# Antibody Fv design against tyrosine 3-monooxygenase/tryptophan 5-monooxygenase activation protein, beta polypeptide b

Target (from Gnathostomata; its residues carry no prefix): MDIECDLVQKAKLAEQAERYDDMAAAMKAVTEGGVELSNEERNLLSVAFKNVVGARRSSWRVISSIEQKTEGNEKKQQMAREYREKIETELQDICNDVLVSALLSLHLLNLL

Starting Fv (heavy chain H: and light chain L:, each numbered sequentially): VH: EVQLQQSGAELVRPGALVKLSCKASGFTLTDYIMHWVKQRPEQGLEWIGWIMPRFNLDIYDPRFRGKASITADTSSNTAYLQLSSLTSEDAAVYYCATEDLGSADGLEYWGQGTTLTVSA VL: DIQMTQSPSSLFASLGGKVTITCKASQDVSFFLAWFQHKPGKGPRLLIHYGSTRLPGIPSRFSGSGSGRDYSFSISNLEPEDIATYYCLQYHHLETFGGGTKLEIK

The two are predicted to dock like this:
Amino acid sequence: MDIECDLVQKAKLAEQAERYDDMAAAMKAVTEGGVELSNEERNLLSVAFKNVVGARRSSWRVISSIEQKTEGNEKKQQMAREYREKIETELQDICNDVLVSALLSLHLLNLL
Amino acid sequence: EVQLQQSGAELVRPGALVKLSCKASGFTLTDYIMHWVKQRPEQGLEWIGWIMPRFNLDIYDPRFRGKASITADTSSNTAYLQLSSLTSEDAAVYYCATEDLGSADGLEYWGQGTTLTVSA
Amino acid sequence: DIQMTQSPSSLFASLGGKVTITCKASQDVSFFLAWFQHKPGKGPRLLIHYGSTRLPGIPSRFSGSGSGRDYSFSISNLEPEDIATYYCLQYHHLETFGGGTKLEIK
Repeated sequence: MDIECDLVQKAKLAEQAERYDDMAAAMKAVTEGGVELSNEERNLLSVAFKNVVGARRSSWRVISSIEQKTEGNEKKQQMAREYREKIETELQDICNDVLVSALLSLHLLNLL
Repeated sequence: EVQLQQSGAELVRPGALVKLSCKASGFTLTDYIMHWVKQRPEQGLEWIGWIMPRFNLDIYDPRFRGKASITADTSSNTAYLQLSSLTSEDAAVYYCATEDLGSADGLEYWGQGTTLTVSA
Repeated sequence: DIQMTQSPSSLFASLGGKVTITCKASQDVSFFLAWFQHKPGKGPRLLIHYGSTRLPGIPSRFSGSGSGRDYSFSISNLEPEDIATYYCLQYHHLETFGGGTKLEIK
């Protein structure tokens, strides 16, 4: 049974369904297999990473604008700040995860 | 092909108001975020703020709140920077720059810049 | 507010040489760090985003590295067209440019 092949197929299905968190989870599992990634696997990981980070960045921008606009409404602004901080925690976790470590290895290849 | 075309140079008096424009082509403004950046001679680049036209949401660096107002007209695919109560400190080159709404790619596309001169 | 300290403010270098520019953030920017080239009369050009990822078409002699609060940008094998002012940008929390580094080649 080829677990890596099944995970790559899951990632491709998740991409087609635009379920990028699932795509990232599948590719993270591929990186945890300890085998150097193929070019296809590197591309899938890159697509997954860009989309999960991008979605959080977009949400972060929306909430940050609302937070700035709600000066004078202490409760509403505090709620916006707390939600922005939650999104920032998600972004930090994405960056510190195995996914980011594998993508940094791809950065060395891209420099070539 | 993505292009940002900025309005021409402006010469204005202190205390006046000016509105600079940045017309986008090759993409739909609602799919992007538009930034404005100020450059004074010898001062480098200063980020002013951005607008997300899709949601009509904007945000500013605290130093530009009350000075700058960023708007967008999605029907003309154009973003605007309005500067009020002009002083000599506002004389600068102003750039618009854009990035894809759904990605973390940074400020990839830039306009050519608009020179603002403030004189009595 | 994230402050960005870019060093040095100016550089002199020889053709074919290598230069390194640094940016230090007042807090962790989690790889949301970009490098720009700016020449007079043109808009800035994005070279590197996400700390170390070159944009398509950017030569490999441009490189970025670093993490957390500390980032570096290098140009190897310097060419005459590299004469420009270079800026870092943090885009983790709003946007803040570094003070810039003017590169001159003698």

All structures and binding effects described here are computed, not measured.

## Step 1: H:L101I + L:E95K

H:L101I + L:E95K is predicted to bind far worse than the starting design, the current lead. Originally, H:L101 in CDR-H3 grazes S58 and L:E95 in CDR-L3 forms a salt bridge with R61. The variant has no reliable pose, so charge repulsion from R61 is only a possible cause.

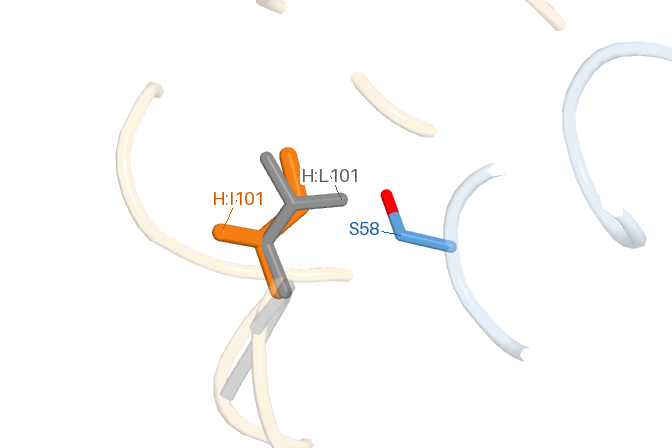
H:L101I near S58, with the variant overlaid on the earlier pose (old side chain gray, new orange, target residues blue). Each close-up shows one of several predicted models, with close polar atoms joined by dashes; only those that persist from model to model count as bonds in the text.

## Step 2: L:F32V + L:L94G

Predicted affinity decreases with L:F32V + L:L94G. The ring of L:F32 in CDR-L1 lies against V53, R57, L91 and C95, whereas valine only brushes C95, probably too short to fill the site. Position L:94 skims W60 before and after.

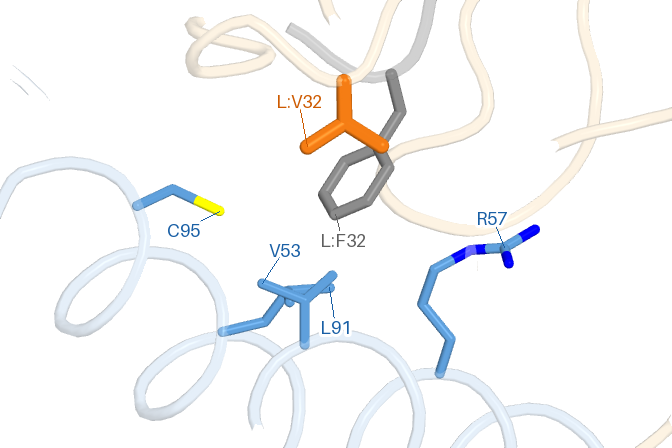
L:F32V with V53, R57, L91 and C95.

## Step 3: H:L57F + H:S103N

H:L57F + H:S103N underperforms in silico. In CDR-H2, phenylalanine keeps leucine's contacts with V62 and S65 and adds I66, but nearby H:F55 loses V62, perhaps through crowding. In CDR-H3, asparagine grazes K50 as well as G54.

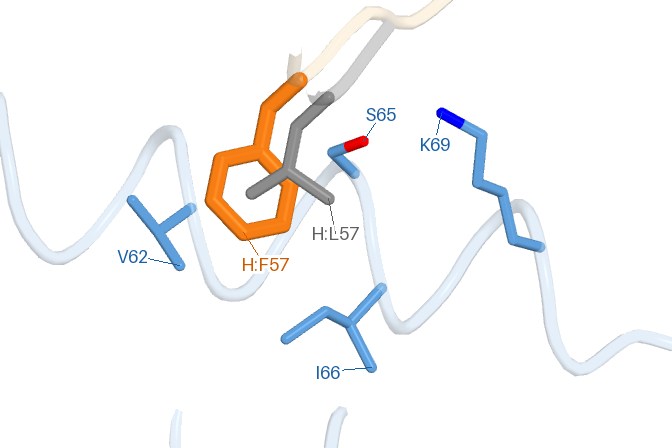
H:L57F with V62, S65, I66 and K69.

## Step 4: H:L57F + L:F32L + L:E95D

H:L57F + L:F32L + L:E95D is predicted to weaken binding sharply. No dependable pose emerges. The edits enlarge the residue beside V62, remove the ring beside V53 and shorten the acid facing R61, and their effects cannot be separated.

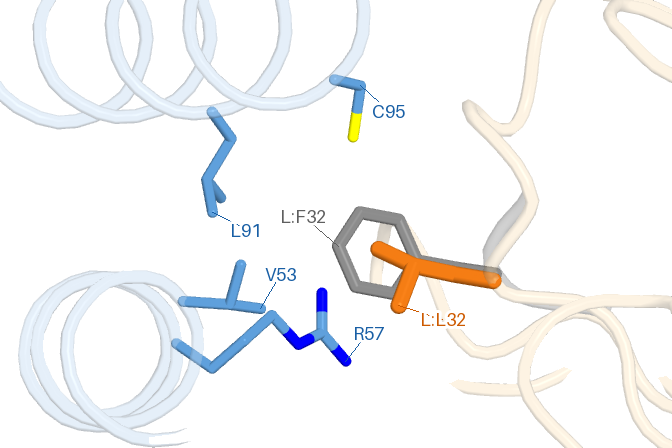
L:F32L with V53, R57, L91 and C95, the variant overlaid on the earlier pose.

## Step 5: H:L57A + H:E99Y + L:T53A

With H:L57A + H:E99Y + L:T53A, predicted binding is essentially unchanged. Alanine at H:57 only skims V62, S65 and K69, and L:53 in CDR-L2 trades a hydrogen bond with H107 for contact with L112. The pose shifts, and both H:99 and L:E95 lose their salt bridges to R61. H:D100 takes up that role, which may compensate.

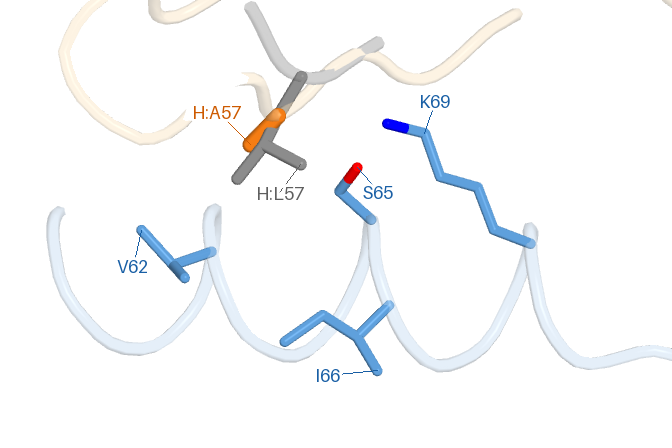
H:L57A with V62, S65, I66 and K69.

## Step 6: H:I33D + H:L107M + L:S30I

H:I33D + H:L107M + L:S30I outperforms the current lead in silico and replaces it, so all three edits carry forward. In CDR-H1, aspartate keeps isoleucine's contact with R61 and adds a salt bridge. In CDR-L1, where serine just reached C95, isoleucine rests against L91, Q92 and C95. H:107 stays off the target, while H:E99 gains a salt bridge to R57. Charge pairing and fuller hydrophobic packing could both contribute.

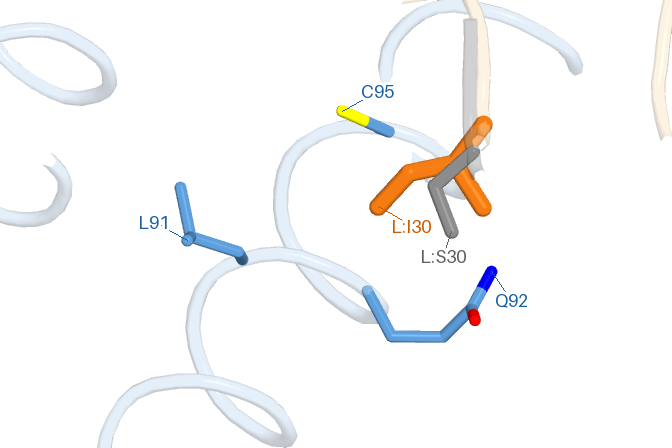
L:S30I with L91, Q92 and C95.

## Step 7: L:I30Y + L:L94G

Predicted binding is reduced by L:I30Y + L:L94G. Tyrosine keeps Q92 but gives up L91 and C95, suggesting that the ring fits this patch poorly. Glycine loosens the contact that L:L94 makes with W60 in the current lead.

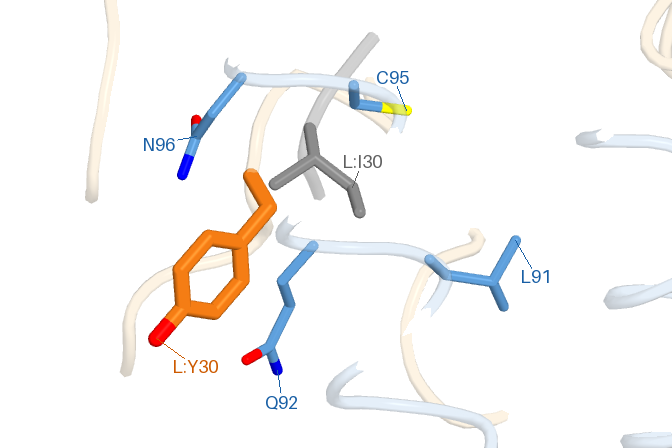
L:I30Y with L91, Q92, C95 and N96.

## Step 8: H:L101F + L:F31M + L:Y50R

H:L101F + L:F31M + L:Y50R is predicted to bind worse. The Fv adopts a different pose, with H:101 moving from S58 and R61 to W60 and E88. L:31 loses L99, and L:50 leaves F49 and L109 to place a positive charge near K69. Losing both light-chain rings may unseat the original arrangement.

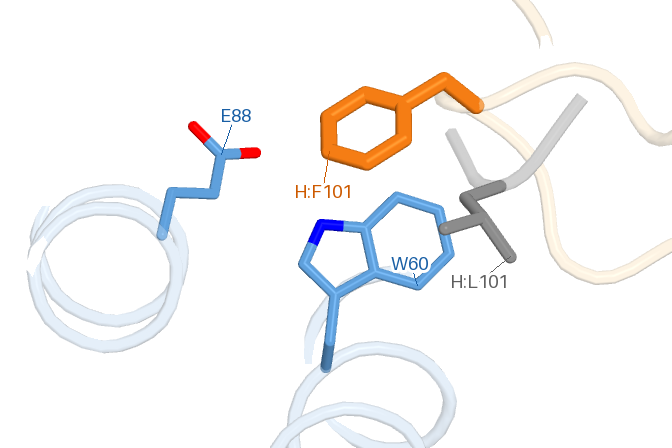
H:L101F with W60 and E88, the old binder overlaid on the new pose.

## Step 9: H:L101D + H:S103D + L:F32I

H:L101D + H:S103D + L:F32I lowers predicted affinity. Neither aspartate finds a salt bridge: H:D101 merely grazes S58, and H:D103 grazes G54. Isoleucine at L:32 retains R57 but loses V53 and C95, again hinting that this site needs the phenyl ring's reach.

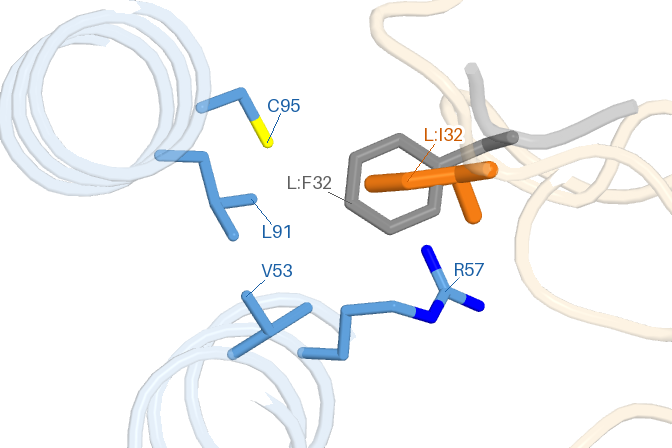
L:F32I with V53, R57, L91 and C95.

## Step 10: H:E108D + L:L94G

H:E108D + L:L94G is predicted to weaken binding. H:108 makes no lasting target contact in either form. Glycine at L:94 eases off W60, and neighboring L:H93 loses E88. A more flexible CDR-L3 is a plausible cause, though an indirect effect of H:E108D remains possible.

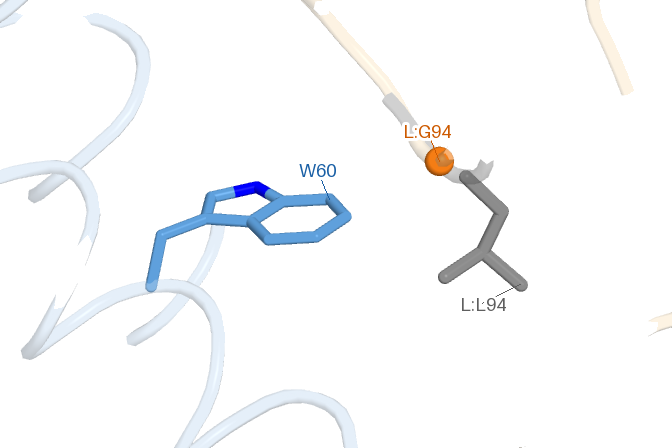
L:L94G beside W60.

## Step 11: H:A104Y + L:Y91D

H:A104Y + L:Y91D leaves predicted affinity about level. Where alanine skimmed V53 and R57, H:Y104 lies along F49, K50, V53 and G54 and hydrogen-bonds to the target's backbone. L:D91 keeps the backbone hydrogen bond to R57 and swaps ring packing for a salt bridge. The richer contacts do not explain the flat result.

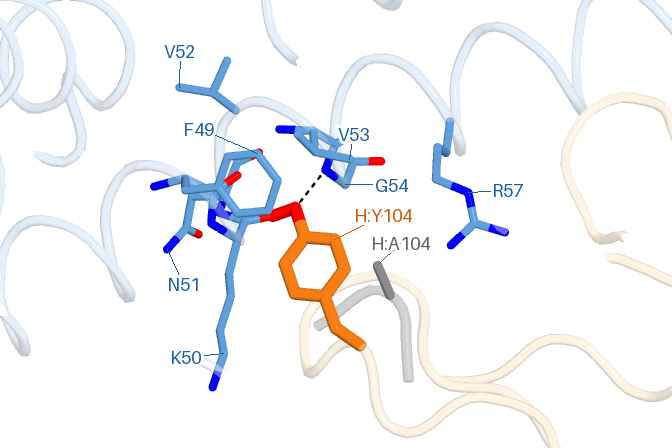
H:A104Y with F49, K50, N51, V52, V53, G54 and R57.

## Step 12: H:D33Y + H:L57I + L:F32Y

Predicted affinity falls steeply with H:D33Y + H:L57I + L:F32Y. H:Y33 still touches R61 but cannot form the salt bridge, H:I57 loses S65, and L:Y32 loses C95. H:M52 also leaves R61, and the bridge from H:E99 to R57 disappears. Weaker engagement of the arginines probably contributes.

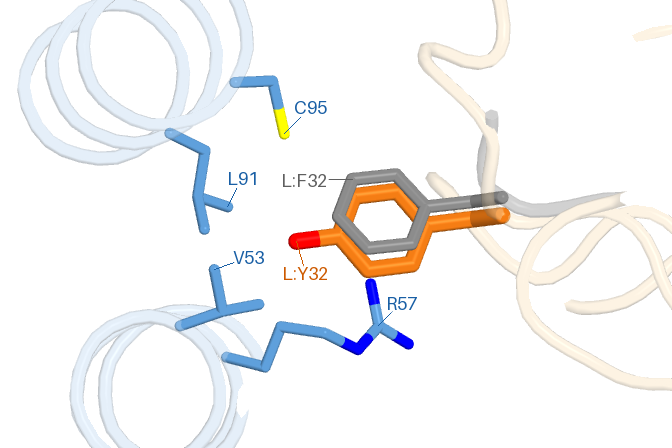
L:F32Y with V53, R57, L91 and C95.

## Step 13: H:H35T + H:M52W

H:H35T + H:M52W underperforms by a wide margin in silico. H:35 loses its light touch on R61. Methionine at H:52 fits against R61 and V62, whereas tryptophan meets S58 instead. The pose shifts and contacts with V62, Q68 and R57 are lost elsewhere, suggesting that the indole is too bulky.

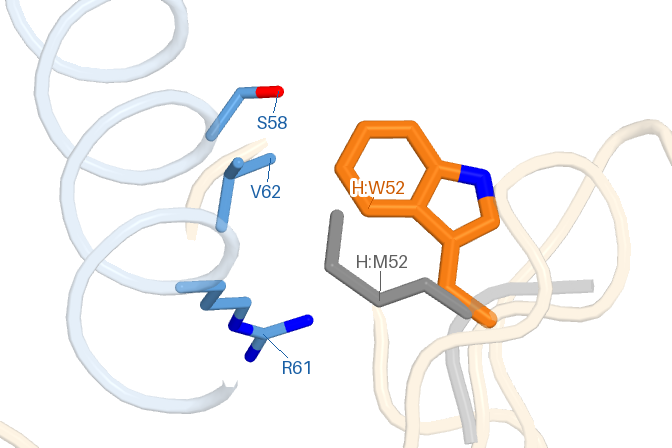
H:M52W with S58, R61 and V62.

## Step 14: L:S52L + L:L94I + L:E95R

Predicted binding holds roughly steady with L:S52L + L:L94I + L:E95R. Leucine gives L:52 new contacts with L104 and S105, while L:I94 loosens against W60. L:R95 replaces a salt bridge with a positive charge near R57 and R61. The new packing may offset this, and the acid at L:95 appears not to be indispensable.

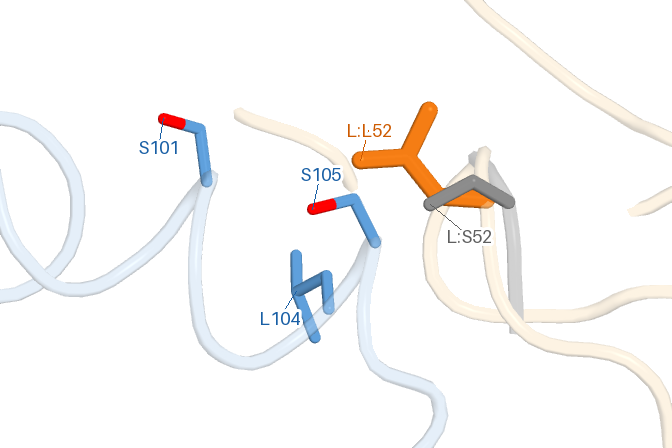
L:S52L with S101, L104 and S105, the old binder overlaid on the new pose.

## Step 15: H:L101D + L:I30L

H:L101D + L:I30L performs much like the current lead in silico. H:101 gives up S58 and R61, while L:L30 keeps Q92 and C95 but not L91. L:F31 moves from L99 to F49 and C95. The tolerance of H:D101 here suggests that the loss in step 9 owes more to the other edits.

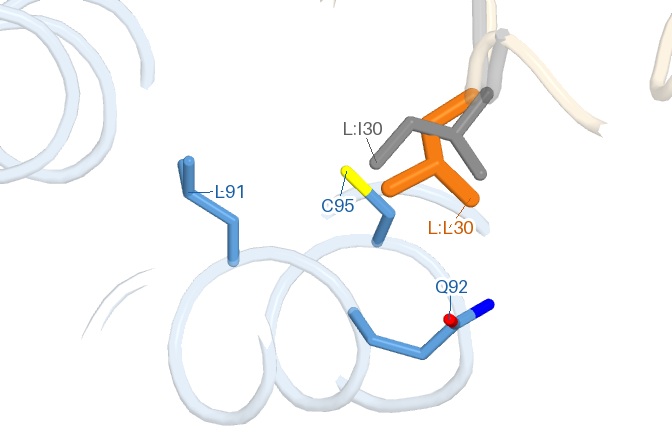
L:I30L with L91, Q92 and C95.

## Step 16: L:D28H + L:Y91K + L:L94M

L:D28H + L:Y91K + L:L94M is predicted to bind much worse. L:28 loses a faint contact with Q92, and L:M94 only brushes W60 and Q68. L:K91 retains the backbone hydrogen bond to R57 but puts a positive charge near R57 and R61. Repulsion is a reasonable inference, since the variant with aspartate here held level.

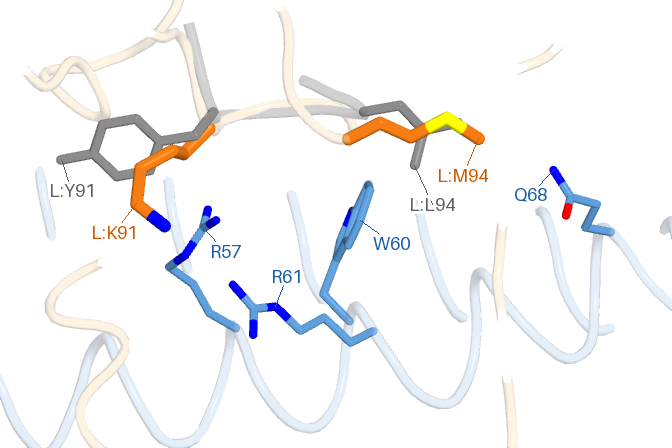
L:Y91K + L:L94M with R57, W60, R61 and Q68.

## Step 17: L:H92L + L:H93K

Predicted binding improves with L:H92L + L:H93K, and both CDR-L3 edits are kept. Leucine grazes W60, as histidine did, and also L91. Lysine stays against W60 but drops E88. Elsewhere, H:A104 gains K50 and L:I30 loses L91. These modest changes do not clearly account for the gain.

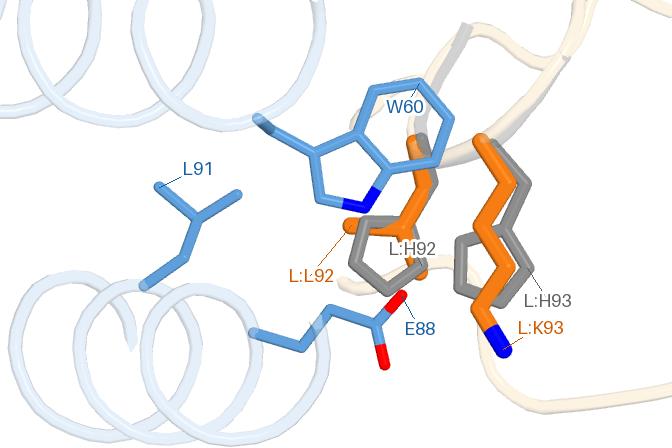
L:H92L + L:H93K with W60, E88 and L91.

## Final design

The best design overall combines H:I33D + H:L107M + L:S30I + L:H92L + L:H93K. It is predicted to bind better than the start, with a confidently modelled interface.

Final Fv: VH: EVQLQQSGAELVRPGALVKLSCKASGFTLTDYDMHWVKQRPEQGLEWIGWIMPRFNLDIYDPRFRGKASITADTSSNTAYLQLSSLTSEDAAVYYCATEDLGSADGMEYWGQGTTLTVSA VL: DIQMTQSPSSLFASLGGKVTITCKASQDVIFFLAWFQHKPGKGPRLLIHYGSTRLPGIPSRFSGSGSGRDYSFSISNLEPEDIATYYCLQYLKLETFGGGTKLEIK

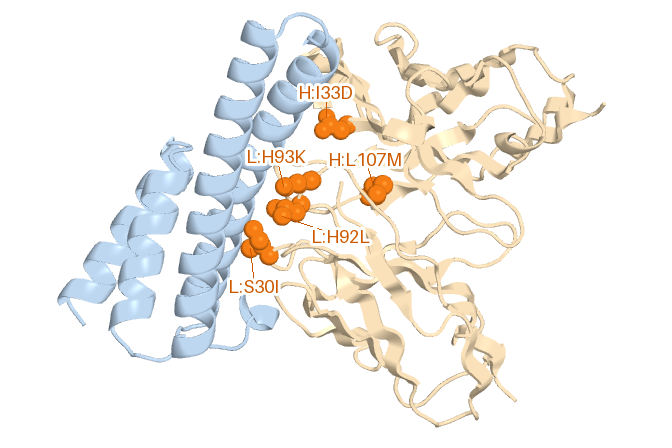
The final complex, with the target pale blue, the binder pale orange and side chains that differ from the start as orange spheres.

## What the predictions favor

Every step combines edits, so preferences at single positions are inferred. The predictions favor acids around the target's central arginines: H:D33, H:E99 and L:E95 pair with R61, and H:E99 also with R57. Individual bridges can be lost without a net cost, but positive charge nearby is risky, especially at L:91.

Along the same helix, H:W50, H:M52, H:F55, H:L57 and H:I59 provide a hydrophobic surface for R61, V62, S64, S65 and Q68. At its edge, H:D58 pairs with K69 and H:R65 with E71. Variants with bulkier rings at H:52 or H:57 fare worse.

On the light chain, the predictions favor phenylalanine at L:32 against V53, R57, L91 and C95, since every variant replacing it underperforms. They also favor isoleucine or leucine over tyrosine at L:30, rings at L:31 and L:50 near F49, and the leucine and lysine pair at L:92 and L:93. Beside W60, they favor keeping an aliphatic side chain at L:94 and avoiding glycine.